Side-chain changes in a nanobody designed against an AraC family regulator

The target was an AraC family transcriptional regulator from Fodinibius.

Target sequence: MQEKKYCYKPIHLKLSLNILKKNLKQITSVQDWARYMGYSRSYFSTSFSEHFGETPYKCLCRVRYTQLHKATLQYPYKTSRAIAAEIGLKDEQALYKFLKRHYETNFTELREKLLYDKEYNN

Starting nanobody, numbered sequentially along the chain: QVQLQESGGGLVQAGGSLRLSCKASGITLSSYLVTWYRQAPGKERELVALITSRGRTNTVDSVKGRFTISRDNVQNTVYLEMNNLKPEDTAVYYCNAYSFSTKKSYWGQGTQVTVSS

Computed backbone of the complex, before any changes:
């Protein structure tokens, strides 16, 4: 049987995080992530949860925060719009909602903390 | 006076486990963002795990599935349970407690974790 005749070779679920991290700017939703992996959204969500023990959405939020932390320290003068783009959020409003919902803060406060902590060894 | 005291570090063989504690006095940790960082010699301090005041947790991928952050509000302590330790986990581990509302940030003095092969 020639798999190529049927269009797609879905990427193994074990590579889901690699694909997400490599394409974080372009993966703006679980739907986008599923598309990059070669699955429907419903199949991806179910299979990911079964394989990893967390929903794809929770995982996406976790990876976004980790990258936000890194990007803020690496690019201390980028606008909040540019930083939102680094993690696949469409604009400043999306970044505000993300931080308010999950971390009870906003980007101005988070940046201040992260930059302060970077300048002090204790 | 506010103090954060890390403990639970030490020397352990690869594959082993340790539980780090960050015990606070002078503040109530459940009102703070509590973050574990680590710093290996010659490297920048890096994020390991955090727990928000509402109890949401985040761990970096290199330790996901191996490290778990949790909080005991009665003991006013945040824990980092570290399993399946690897030599690359060798570092000084630091606890930070931060309040976005007051802008106060507190650091412990660190606890050494050494993982031998």
């Amino acid at each position: 049987m020639q798999e190529k005749k049927y269009c797609y070779k879905p990427i193994h679920l074990k590579l889901s995080l690699n694909i997400l991290k490599k394409n974080l700017k372009q993966i703006t939703s679980v739907q986008d992530w599923a598309r990059y992996m070669g699955y429907s959204r419903s199949y991806f969500s179910t299979s990911f949860s079964e394989h990893f023990g967390e929903t794809p959405y929770k995982c996406l939020c976790r990876v976004r925060y980790t990258q936000l932390h890194k990007a803020t320290l690496q690019y201390p003068y980028k606008t909040s719009r540019a930083i939102a783009a680094e993690i696949g959020l469409k604009d400043e409003q999306a970044l505000y909602k993300f931080l308010k919902r999950h971390y009870e803060t906003n980007f101005t406060e988070l940046r201040e903390k992260l930059l302060y902590d970077k300048e002090y060894n204790n | 006076q506010v103090q954060l005291q890390e403990s639970g570090g030490g020397l352990v063989q690869a594959g082993g486990s340790l539980r780090l504690s960050c015990k606070a006095s002078g503040i109530t940790l459940s009102s703070y963002l509590v973050t574990w960082y680590r710093q290996a010699p010659g490297k920048e301090r890096e994020l390991v795990a955090l727990i928000t005041s509402r109890g949401r947790t985040n761990t970096v991928d290199s330790v996901k599935g191996r490290f778990t952050i949790s909080r005991d509000n009665v003991q006013n302590t945040v824990y980092l349970e570290m399993n399946n330790l690897k030599p690359e986990d060798t570092a000084v581990y630091y606890c930070n407690a931060y309040s976005f509302s007051t802008k106060k940030s507190y650091w412990g003095q660190g606890t050494q974790v050494t993982v031998s092969s």

All structures and binding outcomes described here came from computation, and none was measured.

The first step changed F to V at position 100, in CDR3, where the ring had packed against target T105, E109, L110 and K113. Predicted affinity fell sharply, and no reliable binding pose emerged. Valine is hydrophobic but short, and probably could not span those four residues.

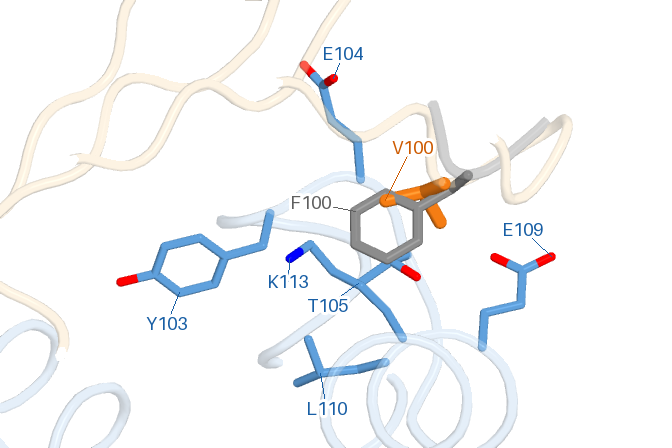
F to V at position 100, overlaid on the parent's pose near target T105, E109, L110 and K113, with the old side chain gray, the new one orange and target residues blue. Dashes in these pictures mark polar contacts in a single prediction; a bond that most other predictions lack is treated as absent in the text.

Step 2 changed R to K at position 56, a CDR2 residue resting against target H102. Predicted binding was essentially unchanged, so the parent was retained. The lysine only grazed target R101 and H102, and binder N58 stopped packing against target R62. Arginine's particular shape appeared dispensable here.

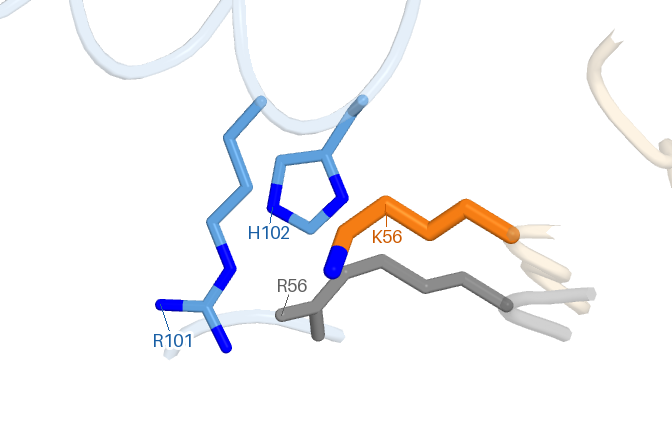
R to K at position 56, with target R101 and H102.

Step 3 combined L to S at position 33 (CDR1) with L to F at position 50 and R to L at position 54 (both CDR2). The leucines had packed against target K113 and Y65, respectively, and the arginine had formed a salt bridge with target E104. The variant was a far poorer predicted binder and could not be placed with confidence. Lost nonpolar surface, crowding or the missing charge could each have been responsible.

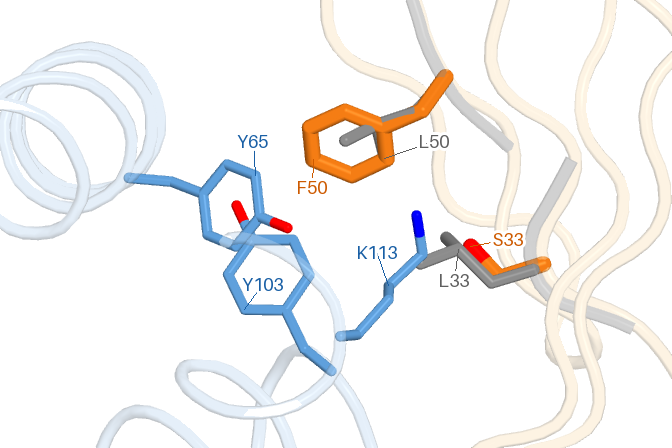
L to F at position 50 and L to S at position 33, overlaid on the parent's pose near target Y65, Y103 and K113.

In step 4, Y to G at position 98 removed a CDR3 ring that had lain against target K113. This variant underperformed badly in silico, with no dependable pose. Glycine presumably left the lysine's long aliphatic stem uncovered and may also have loosened the loop.

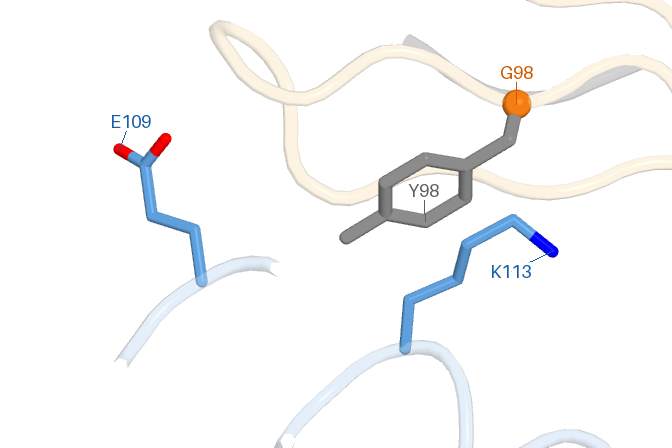
Y to G at position 98, overlaid on the parent's pose near target E109 and K113.

Step 5 changed S to E at position 105, in CDR3, where the serine had only brushed target D117. The change was predicted to destabilize the complex severely, and the binding mode became uncertain. Repulsion between the new carboxylate and the target's aspartate was a plausible cause.

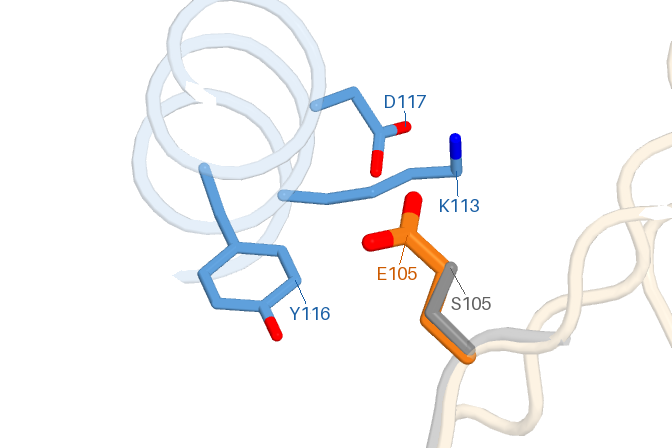
S to E at position 105, overlaid on the parent's pose near target K113, Y116 and D117.

Step 6 made three changes in CDR2: L to G at position 50, R to N at position 54 and R to Y at position 56. The original residues had contacted target Y65, E104 and H102, in that order. The variant was predicted to bind much more weakly and had no well-defined pose. A cavity beside target Y65 and loss of the salt bridge were both possible explanations, but their effects could not be separated.

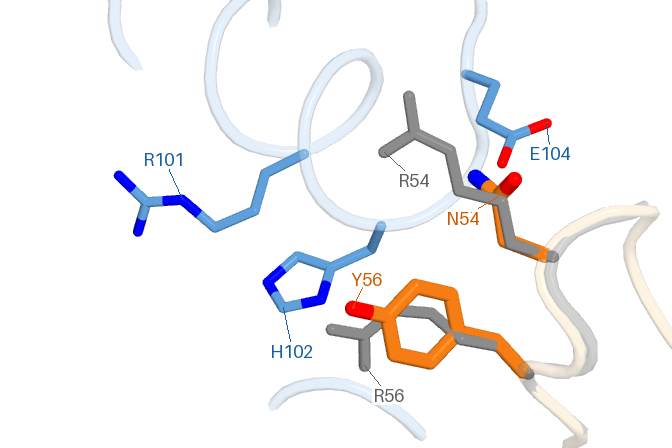
R to Y at position 56 and R to N at position 54, overlaid on the parent's pose near target R101, H102 and E104.

Step 7 changed only R to Y at position 54, replacing the side chain that packed against target E104 and paired with its charge. Predicted affinity fell steeply, leaving no credible pose. This suggested that the site needed a flexible, positive side chain, for which a neutral ring could not substitute.

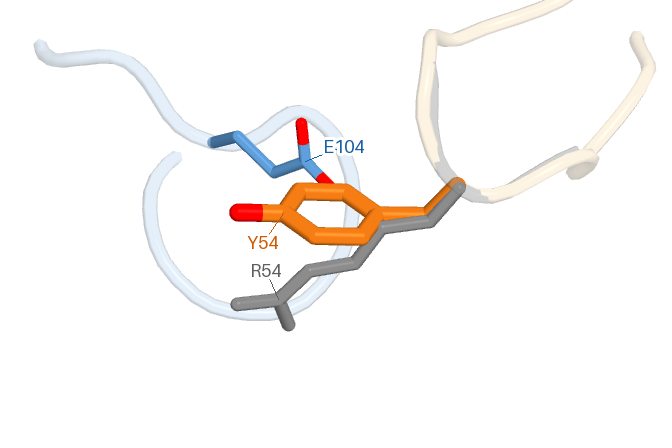
R to Y at position 54, overlaid on the parent's pose near target E104.

Step 8 brought together T to V at position 52 in CDR2, and Y to L at position 98 and K to P at position 103 in CDR3. The threonine had packed against target Y103, the tyrosine had covered target K113, and the lysine had formed a salt bridge with target E112. The result was a much poorer predicted binder whose placement was unresolved. Proline removed a charge and may have distorted the loop, although either other change could have contributed.

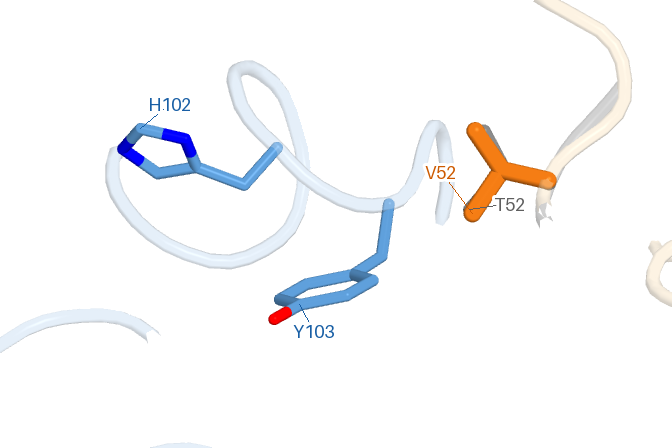
T to V at position 52, overlaid on the parent's pose near target H102 and Y103.

Step 9 comprised S to D at position 53 (CDR2), N to V at position 96 (CDR3) and K to R at position 103. These residues had supplied, respectively, a hydrogen bond to target E104, a hydrogen bond to target K113 and the salt bridge to target E112. The variant greatly underperformed the parent in silico and yielded no trustworthy pose. Aspartate may have repelled the target's E104, and valine's side chain cannot hydrogen-bond, but neither effect was isolated.

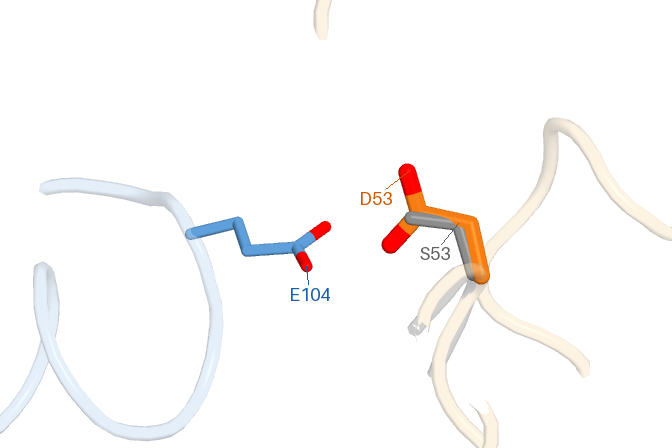
S to D at position 53, overlaid on the parent's pose near target E104.

Step 10 changed T to V at position 59 (CDR2), N to S at position 96 and F to L at position 100. The threonine had lightly contacted target R62, the asparagine had bonded to target K113, and the phenylalanine had covered the patch around target L110. Much weaker binding was predicted, without a settled pose. The result was consistent with a need for the ring at position 100, though the other changes clouded that inference.

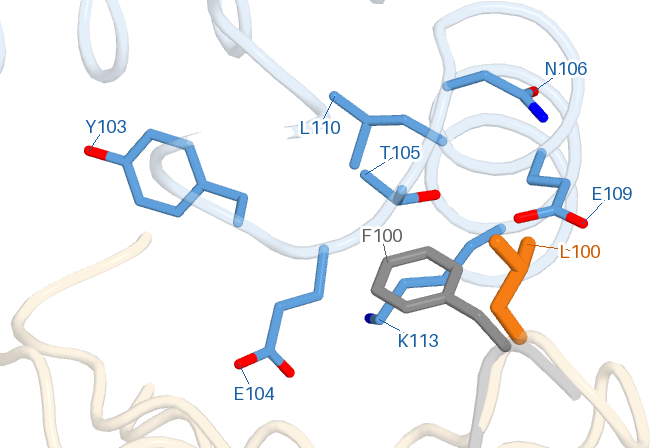
F to L at position 100, overlaid on the parent's pose near target T105, E109, L110 and K113.

Step 11 changed S to N at position 53, replacing the hydroxyl that bonded to target E104. Predicted affinity fell. The asparagine made only marginal contact with that glutamate. Binder S105 gained a hydrogen bond to target D117, but binder T52 and F100 lost their packing against target Y103 and L110, respectively. The neutral amide apparently offered too little to offset these losses.

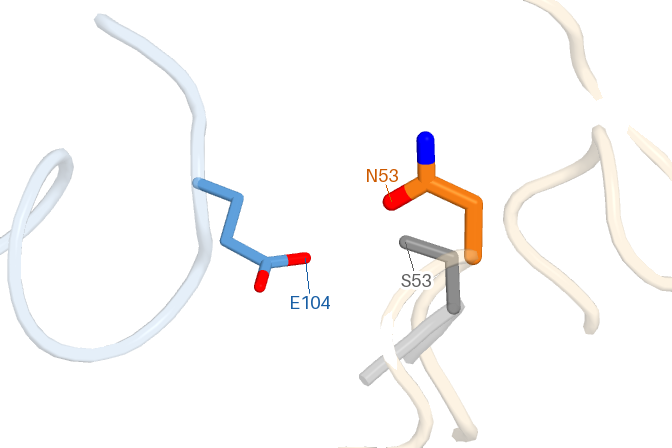
S to N at position 53, with target E104.

Step 12 combined R to H at position 56, N to L at position 58 (CDR2) and S to H at position 105. The arginine had rested on target H102, and the serine had skimmed target D117. The asparagine had packed against target R62 and hydrogen-bonded to both its backbone and target Y103. Together the changes were predicted to destabilize the complex greatly, and no convincing pose remained. Leucine's inability to make the asparagine's bonds was one likely contributor.

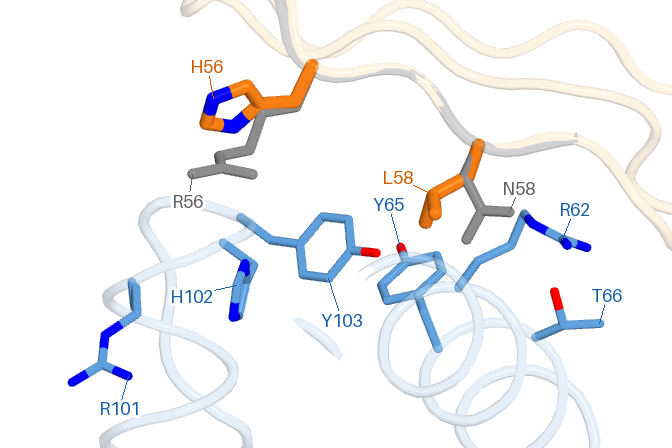
N to L at position 58 and R to H at position 56, overlaid on the parent's pose near target R62, H102 and Y103.

Step 13 changed S to K at position 53, again replacing the hydrogen-bond partner of target E104. The variant was predicted to bind more tightly and became the parent. The lysine made little contact with the glutamate, binder R56 now lay near the like charge of target R101, and binder N58 lost its packing against target R62. These contacts did not explain the gain. Longer-range attraction to target E104 might, since neutral asparagine had brought no benefit.

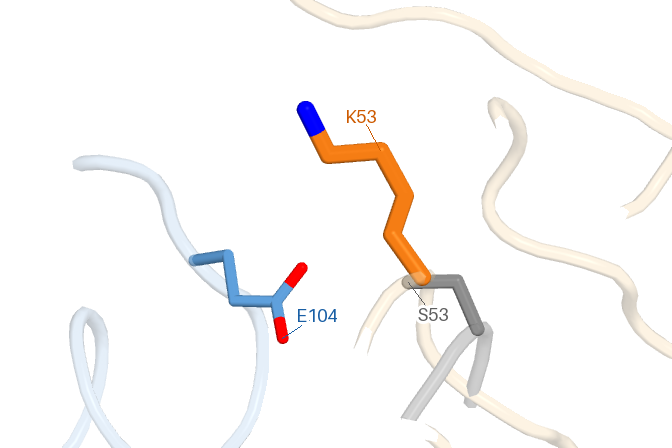
S to K at position 53, with target E104.

Step 14 changed R to D at position 56. In the new parent, this arginine packed against target R101 and hydrogen-bonded to its backbone despite their like charges. The variant was a poorer predicted binder and was not kept. The aspartate made no persistent target contact. Binder R54 took over the backbone bond and formed a salt bridge with target E104, while binder N58 regained its packing. However, binder L33, T52 and K64 lost interactions with target K113, E104 and E54, respectively, which may have outweighed those gains.

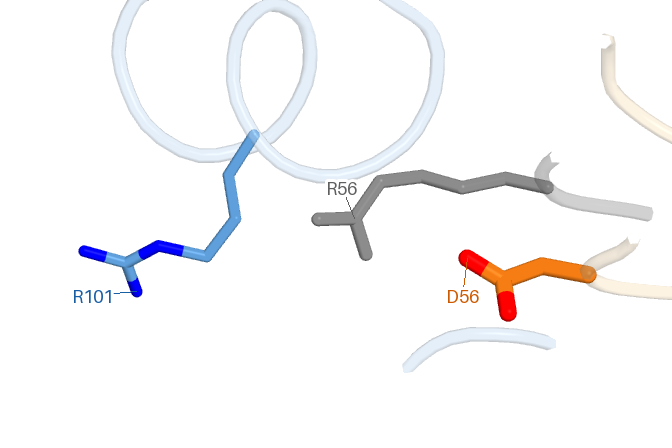
R to D at position 56, with target R101.

Step 15 changed T to S at position 35 (CDR1), F to N at position 100 and S to Y at position 105. The threonine and serine had only grazed target K113 and Y116, respectively, whereas the phenylalanine had packed against four target residues. Predicted affinity dropped far below the parent's, and the pose was indeterminate. Loss of the ring was again a reasonable suspect, though not the only one.

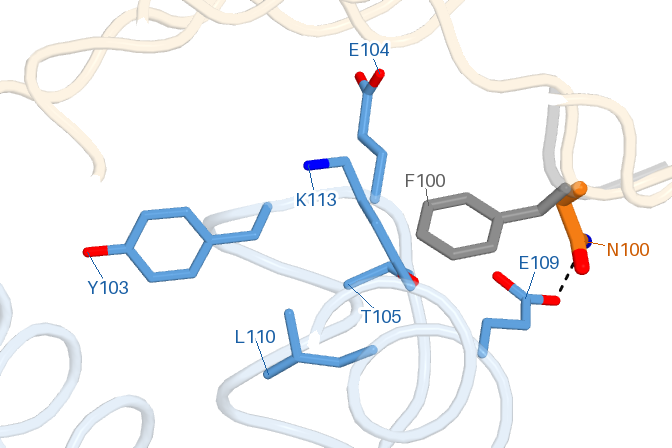
F to N at position 100, with target T105, E109, L110 and K113.

Step 16 combined L to F at position 33 and V to T at position 34, both in CDR1, with R to D at position 56. The leucine had packed against target K113, the valine had made no lasting target contact, and the arginine had engaged target R101. The variant far outperformed the parent in silico and replaced it. Binder F33 packed against both target Y103 and K113, while T34 stayed out of contact and D56 merely brushed target H102. Binder R54 and N58 gained the same contacts as in step 14, and binder T52 again lost its bond to target E104. Because the aspartate alone had been unfavorable, the gain probably depended on the CDR1 changes. The ring bridging two target residues was the likeliest cause, but it was never tested alone.

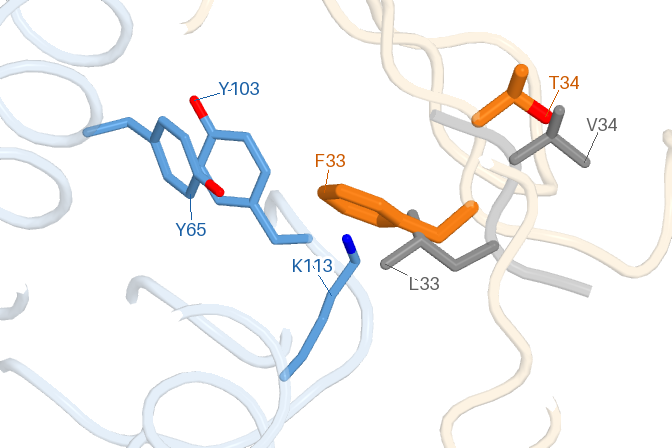
L to F at position 33 and V to T at position 34, with target Y65, Y103 and K113.

The best design overall came from step 16 and carried F33, T34, K53 and D56. It was a far better predicted binder than the starting nanobody, with a confidently modelled interface.

Final sequence: QVQLQESGGGLVQAGGSLRLSCKASGITLSSYFTTWYRQAPGKERELVALITKRGDTNTVDSVKGRFTISRDNVQNTVYLEMNNLKPEDTAVYYCNAYSFSTKKSYWGQGTQVTVSS

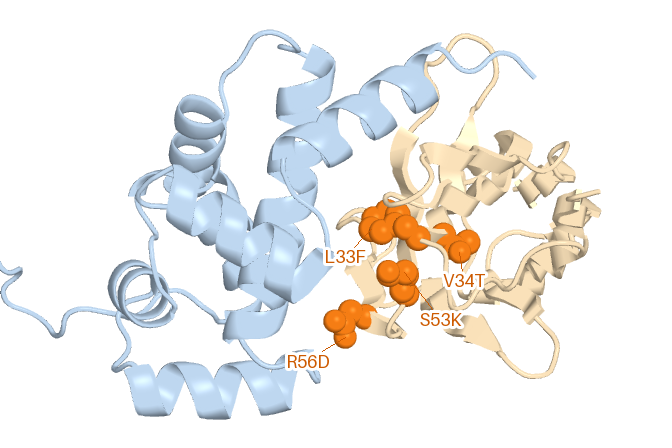
The final complex, with the target pale blue, the binder pale orange and side chains that differ from the start shown as orange spheres.

Overall, the predictions favored aromatic side chains around target K113, at binder positions 98 and 100 and probably 33, with binder N96 supplying a hydrogen bond. Near target E104 they favored positive charge, with arginine at binder position 54 and lysine at 53. The best model also retained nonpolar packing from binder L47 and L50 against target Y65, a hydrogen bond from binder N58 to target Y103, and a salt bridge from binder K103 to target E112, although none was tested singly. The framework contributed untested contacts as well: binder D61 paired with target K21 and R62, binder K64 paired with target E54, and binder Y37, R45 and W107 engaged target D117.

The predictions disfavored shrinking the rings at binder positions 98 and 100, removing the arginine at 54, placing asparagine at 53, and introducing an acid at 105 beside target D117. Binder position 56 accepted either arginine or lysine, whereas aspartate there appeared in an improved design only alongside the CDR1 changes.